The target is a DUF3127 domain-containing protein, or possibly one domain of it. Its binding site is formed mostly by β-strands and mixes aromatic, polar and charged side chains.

Target sequence: MEIKGRVVANLGVQKGRSKAGNEWSKATVVVEYGDQYPKKIALDNMKNADSFGALEVGTEGTFHIEVESREFNGRWYTSVNCWKWETTQQAPAQPVQQPVYQQTQAPKDDMGDPLPF

Starting nanobody (VHH) sequence: QVQLVESGGGLVQAGGSLRLSCAVSGRTSSIAFMGWFRQAPGKEREFVAGIDWDYDVTYVADSAKGRFTISRDNAKNSVYLQMDSLKPEDTALYYCAATAYVNYEDLDDPDEFDYWGQGTQVTVSS

Backbone model:
């Protein structure tokens, strides 16, 4: 399942250790999606929590999620696991592009590196 | 109601390998975390390895790190314990366990697990 949207909040990385010493980490990021009727969804990641929790507010991207609910003590709890994400970078202010006359001069003097996004 | 059935136990020489399987049936939507525990005669049940079902994160006890690997098969609702470099002290009855709710501070506490299999015997000869 995919959500295309923008990070609007980063709740940080929660870390802890179990009583027997097993370390765990959980990052939570809120993404806004839906162009006509924007909605917000909290996304979690534990497997790569430091990388997920490093996403800055304003980052646009495609977020791949698995959604599942479980019953516990008469209540239903939903997990939203973001297991993969691809950031969409905005194009920089468009530099004036110049024709490249020689392949050995595929320089980036005034164009920069690969197209950003 | 969740049912857990272990298999793959047996007798192996020290340094050998075994792969345990835990087949899950029933209300599998009630599983958030699965673990392997073991109990040697006269000892308490101890955590060996666990896997978070929602986030696909694994945990391995210090005594088994580098030797045991937990994994799951998404298509079969099954969990595996690959045990390599087995030692005589790994001899125990191995249980598969599951819980519907993860308290990460207690993810390795057998009292936090709601469902248990019957166990499969692993015996490592010297």
């Amino acid at each position: 399942m995919e959500i295309k949207g923008r990070v609007v909040a980063n709740l940080g990385v929660q870390k802890g250790r179990s009583k027997a010493g097993n370390e765990w980490s959980k990052a939570t990021v809120v993404v806004e999606y839906g162009d006509q009727y924007p909605k917000k969804i909290a996304l979690d990641n534990m497997k790569n929590a430091d990388s997920f929790g490093a996403l800055e507010v304003g980052t646009e991207g495609t977020f791949h999620i698995e959604v599942e609910s479980r019953e516990f003590n008469g209540r239903w709890y939903t997990s939203v696991n973001c297991w993969k994400w691809e950031t969409t970078q905005q194009a920089p202010a468009q530099p004036v592009q110049q024709p490249v006359y020689q392949q050995t001069q595929a320089p980036k003097d005034d164009m920069g590196d690969p197209l950003p996004f | 109601q969740v049912q857990l059935v272990e298999s793959g136990g047996g007798l192996v020489q020290a340094g050998g390998s075994l792969r345990l399987s835990c087949a899950v049936s029933g209300r599998t939507s009630s599983i958030a975390f699965m673990g392997w525990f073991r109990q040697a005669p006269g000892k308490e049940r101890e955590f060996v390895a666990g896997i978070d079902w929602d986030y696909d994160v694994t945990y391995v006890a210090d005594s088994a790190k580098g030797r045991f690997t937990i994994s799951r098969d998404n298509a079969k609702n099954s969990v595996y314990l690959q045990m390599d470099s087995l030692k005589p002290e790994d001899t125990a009855l191995y249980y598969c366990a599951a819980t519907a709710y993860v308290n990460y501070e207690d993810l390795d506490d057998p009292d936090e697990f709601d469902y248990w299999g019957q166990g499969t015997q692993v015996t490592v000869s010297s």

Numbering is sequential along each chain and follows no antibody scheme. All structures are computed, and every effect on binding comes from calculation rather than experiment.

At the start, the binder's CDR1 loop meets target Arg70. CDR2 stretches across the target from Arg70, Ser79 and Asn81 through Asp44, Met46 and Lys47 to Asn22 and Trp24. CDR3 reaches the target's Ser18–Trp24 segment, Met46 and Phe72.

## Trial 1: S30W and Y59S

With S30W and Y59S, predicted binding is much weaker than for the starting design, which remains the baseline. Binder Ser30 only grazes target Arg70, whereas Tyr59 rests against target Asn22 and Trp24. The variant cannot be placed reliably. Losing the aromatic ring is a plausible cause, but so is the added bulk in CDR1.

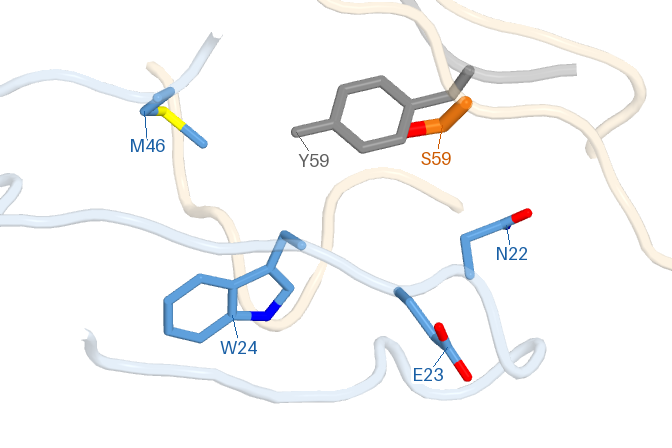
Y59S near target Asn22, Trp24 and Met46, with the old side chain gray, the new one orange and target residues blue. The close-ups each come from a single predicted structure, whose polar contacts are dashed; some don't hold up in repeat predictions, and the text doesn't count them.

## Trial 2: D108Y

The CDR3 replacement D108Y is predicted to bind far worse. Binder Asp108 hydrogen-bonds to target Ser18, Asn22 and the backbone of Ala20, while the tyrosine variant yields no dependable complex. A compact carboxylate probably suits this polar turn better than a large ring.

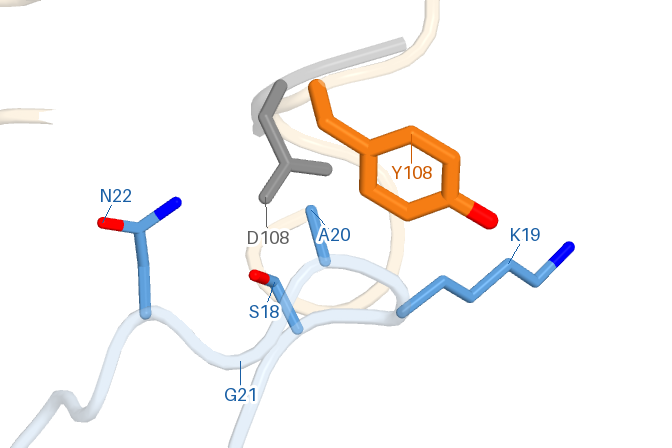
D108Y overlaid on the baseline pose, beside target Ser18, Ala20 and Asn22.

## Trial 3: E105D

E105D outperforms the baseline in silico and is carried forward. This CDR3 residue keeps its backbone hydrogen bond to target Lys19 and now also packs against and hydrogen-bonds to target Trp24. The shorter side chain appears to position the same charge more favorably. Elsewhere, binder Tyr55 gains contact with target Lys26, while binder Ser29 loses its hydrogen bond to Arg70 and binder Asp106 its salt bridge to Lys19.

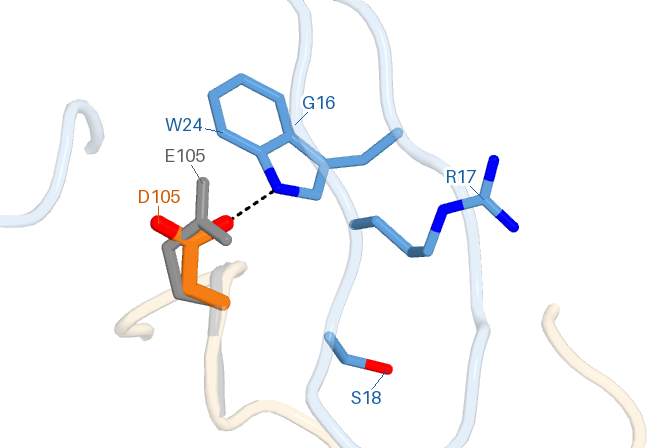
E105D near target Ser18 and Trp24, with the old binder overlaid on the new pose.

## Trial 4: I31K and Y104R

Together, I31K and Y104R make predicted binding much weaker. In the baseline, binder Ile31 forms a backbone hydrogen bond to target Arg70, and Tyr104 lies against target Trp24 and Met46. No trustworthy pose emerges for the variant. Arginine may be a poor partner for that nonpolar patch, or lysine may be repelled by Arg70.

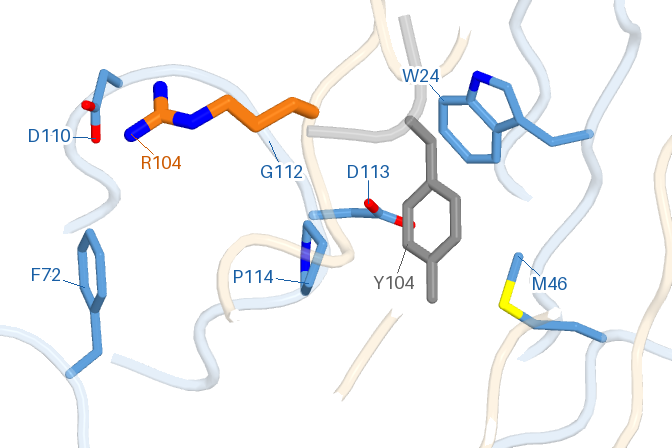
Y104R overlaid on the baseline pose, with target Trp24, Met46 and Phe72.

## Trial 5: A100K and D114Q

The CDR3 pair A100K and D114Q is predicted to bind more tightly and enters the baseline. Binder Ala100 only brushes target Glu71 and Phe72, but Lys100 forms a salt bridge with Glu71 as binder Arg27 loses its own. Gln114 lightly touches Phe72, where Asp114 has no lasting contact. Binder Ser29 regains its bond to Arg70, and binder Tyr55 and Tyr101 add packing on target Ser79 and Tyr77, respectively. Neither replacement can be credited alone.

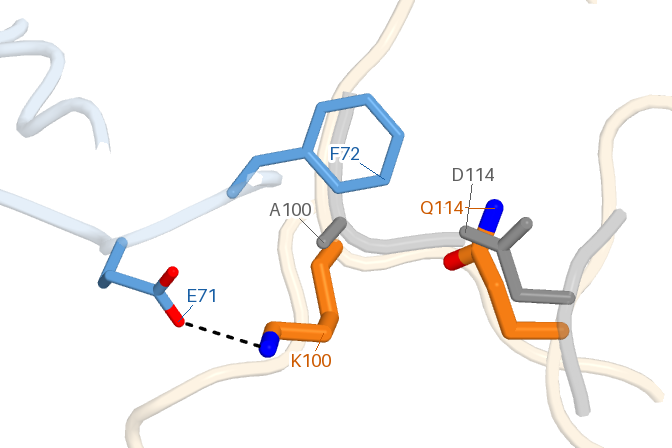
A100K and D114Q with target Glu71 and Phe72.

## Trial 6: S29Y

S29Y, in CDR1, underperforms in silico. Serine and tyrosine make the same backbone hydrogen bond to target Arg70, so the ring adds no interaction. The contacts do not explain the decline.

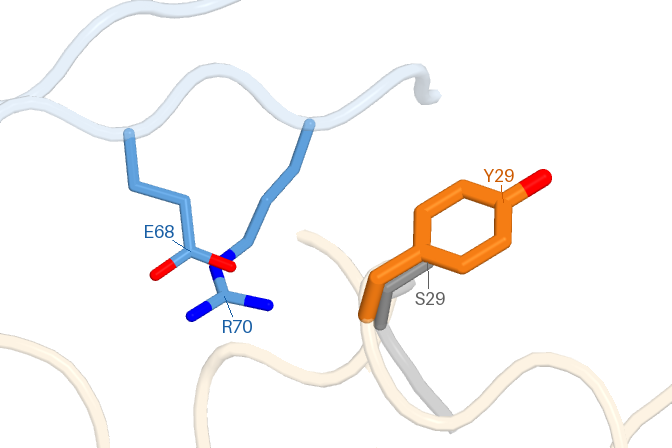
S29Y beside target Glu68 and Arg70.

## Trial 7: Y59W and K100A

Predicted binding is stronger with Y59W and the reversion K100A, and both are kept. In CDR2, Trp59 preserves the tyrosine's packing on target Asn22 and Trp24, extends to Met46 and hydrogen-bonds to the backbone of Glu23. Binder Ala100 gives up the salt bridge to target Glu71 and settles against Phe72, while binder Asp105 loses its backbone bond to Lys19. The indole's larger surface and NH donor plausibly account for the gain, although Y59W is not tested alone.

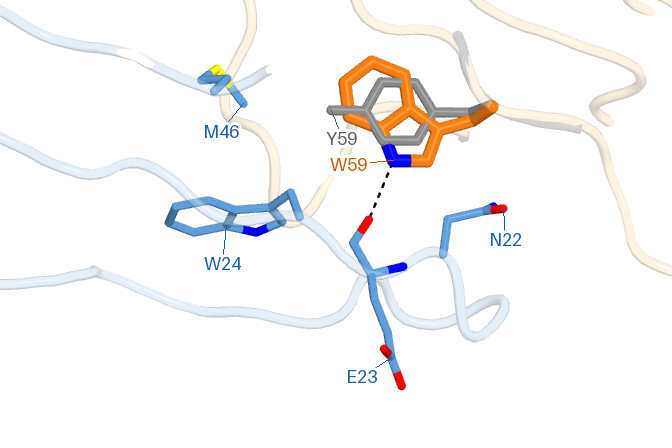
Y59W with target Asn22, Glu23, Trp24 and Met46.

## Trial 8: V57D and Y101W

The variant carrying V57D and Y101W is predicted to bind far more weakly. Baseline Val57 contacts target Met46 and Lys47, and Tyr101 contacts target Phe72 and Tyr77. The variant's placement is too uncertain to assign contacts. A charge beside methionine could be costly, as could a larger ring in the aromatic patch.

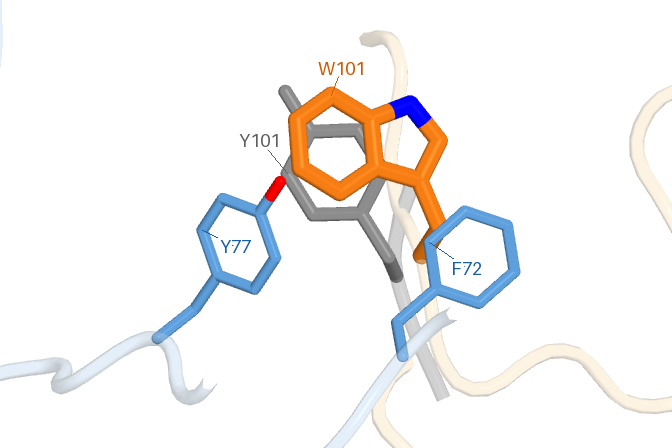
Y101W overlaid on the baseline pose, beside target Phe72 and Tyr77.

## Trial 9: D54W and D105T

D54W with D105T underperforms by a wide margin in silico. In CDR2, Asp54 forms a salt bridge with target Arg70 and a hydrogen bond to Ser79. Trp54 loses both, despite spreading over target Glu66–Glu68 and Ser79–Asn81. Binder Thr105 recovers the backbone bond to Lys19 but lacks the aspartate's contacts with target Trp24. Broader packing apparently fails to offset the lost polar interactions.

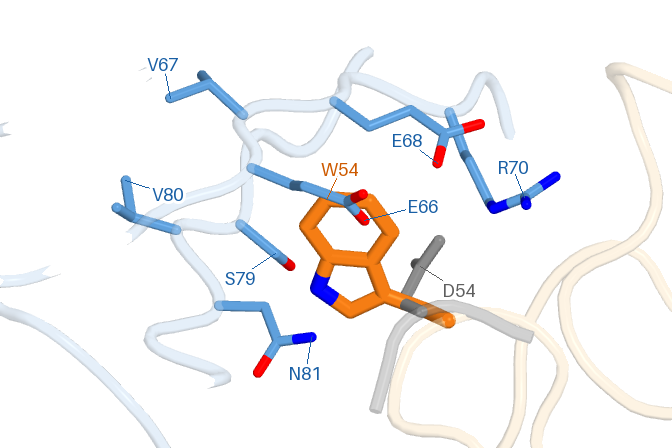
D54W among target Glu66, Glu68, Arg70, Ser79 and Asn81.

## Trial 10: D54H and A100P

Predicted binding is much weaker with D54H and A100P. Binder His54 hydrogen-bonds to target Glu68 and Ser79 but lacks the salt bridge to Arg70. Pro100, like alanine, sits against target Phe72, although binder Ser29, Tyr55 and Tyr101 all lose contacts. The missing charge, proline's constraint on CDR3, or both may be responsible.

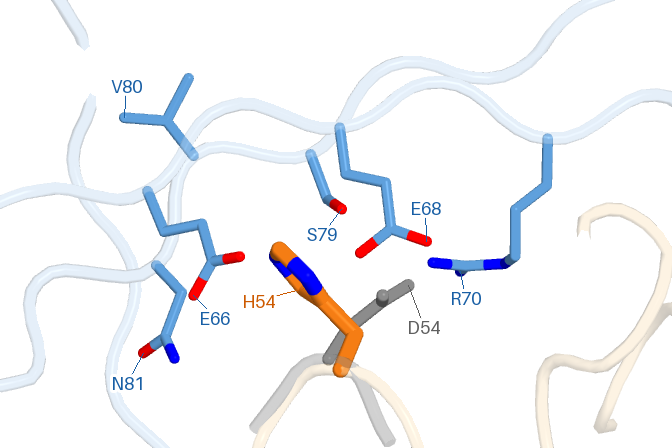
D54H with target Glu68, Arg70, Ser79 and Asn81.

## Trial 11: S30N and A100N

S30N and A100N leave predicted binding essentially unchanged and are not adopted. Binder Asn30 exchanges a glancing contact with target Arg70 for a hydrogen bond to the Glu71 backbone. Asn100 only skims target Arg70–Phe72, losing alanine's packing on Phe72. The gain and loss may cancel.

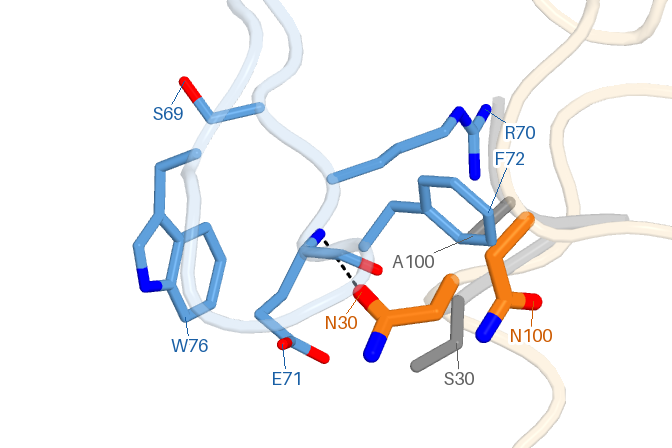
S30N and A100N near target Arg70, Glu71 and Phe72.

## Trial 12: D54L

D54L is predicted to bind worse. Leucine keeps the backbone bond to target Asn81 and lies against Glu68, Ser79 and Asn81, but cannot reproduce the salt bridge to Arg70 or the hydrogen bond to Ser79. Binder Ser29 and Tyr55 also lose contacts. This single replacement supports the inference that the carboxylate matters more here than added packing.

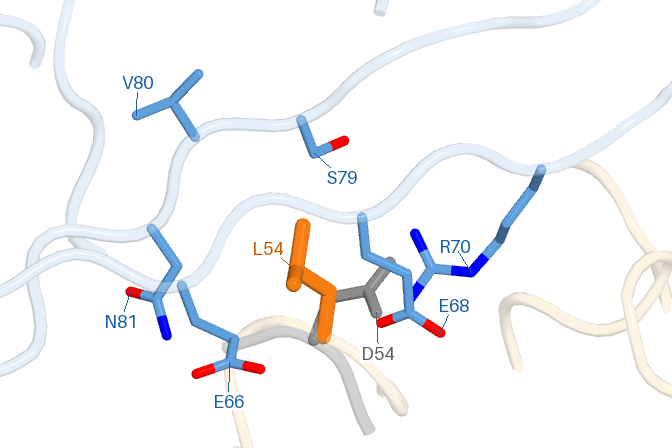
D54L beside target Glu68, Arg70, Ser79 and Asn81.

## Trial 13: Y55V and D109T

Combining Y55V and D109T gives far weaker predicted binding. Binder Tyr55 spans target Lys26, Asp44, Met46, Ser79 and Asn81 and hydrogen-bonds to Asp44, whereas valine reaches only Met46 and Asn81. Neighboring Asp54 also loses its backbone bond to Asn81. Binder position 109 goes from no stable contact to a faint one with target Lys19, so the lost tyrosine is the likelier cause.

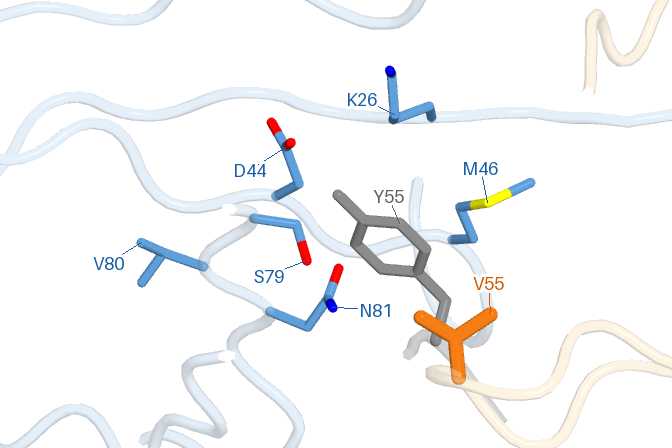
Y55V with target Lys26, Asp44, Met46, Ser79 and Asn81.

## Trial 14: Y55W and W59Y

With Y55W and the reversion W59Y, the design is predicted to bind more weakly. Binder Trp55 shifts toward target Asn45–Lys47 and Asn81–Trp83 and lacks the hydrogen bond to Asp44, while binder Asp54 loses its hold on Ser79. Tyr59 gives up tryptophan's contacts with target Met46 and Glu23. Either replacement could contribute.

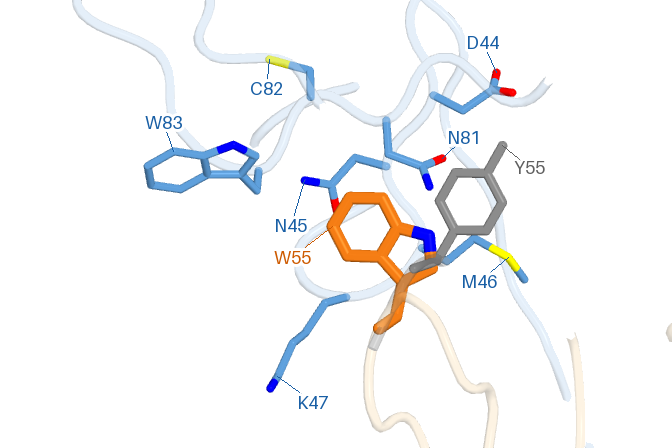
Y55W near target Asp44, Met46, Lys47, Asn81 and Trp83.

## Trial 15: I31V and D109P

The pair I31V and D109P greatly underperforms in silico. Binder Val31 retains the backbone bond to target Arg70, and position 109 has no persistent contact before or after. The losses lie elsewhere: binder Asp105 no longer hydrogen-bonds to target Trp24, and binder Leu107 and Tyr55 leave Asn22 and Lys26, respectively. Proline may reshape CDR3, but direct contacts do not explain the result.

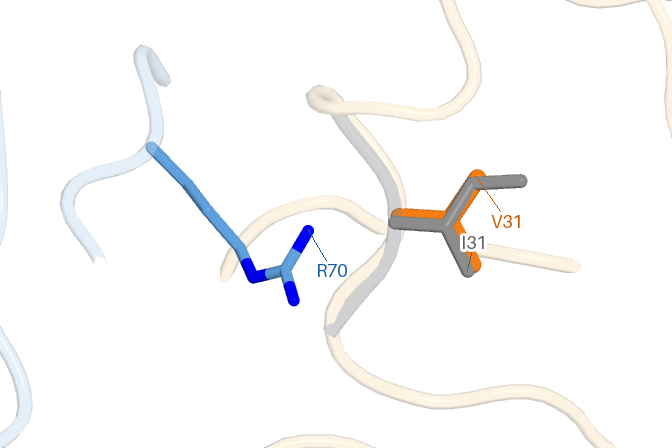
I31V beside target Arg70.

## The final design and what the target favors

The best design is that of trial 7, which differs from the start by Y59W, E105D and D114Q. It is predicted to bind far more tightly than the starting nanobody, and its interface is modelled with confidence.

Final sequence: QVQLVESGGGLVQAGGSLRLSCAVSGRTSSIAFMGWFRQAPGKEREFVAGIDWDYDVTWVADSAKGRFTISRDNAKNSVYLQMDSLKPEDTALYYCAATAYVNYDDLDDPDEFQYWGQGTQVTVSS

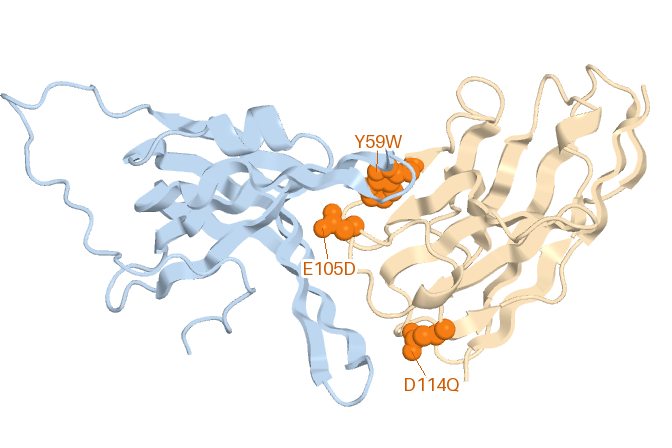
The final complex, with the target pale blue, the binder pale orange and side chains that differ from the start as orange spheres.

In the binder's CDR2, the predictions favor aspartate at 54 for target Arg70 and Ser79, tyrosine at 55 to reach Asp44, and tryptophan at 59 against Asn22, Trp24 and Met46. In CDR3, they favor short acidic side chains at 105, beside target Trp24, and at 108, beside Ser18 and Asn22.

Binder Val57, Tyr101 and Tyr104 supply nonpolar and aromatic packing that appears worth keeping, and Gln114 packs against target Phe72, although the evidence for each comes from paired replacements. Position 100 seems more tolerant, and CDR1 engages mainly through its backbone.

The predictions discourage trading the polar interactions of binder Asp54 or Asp108 for bulk. More tentatively, they also disfavor shrinking the interface aromatics, placing charges against target Met46, and introducing proline into CDR3.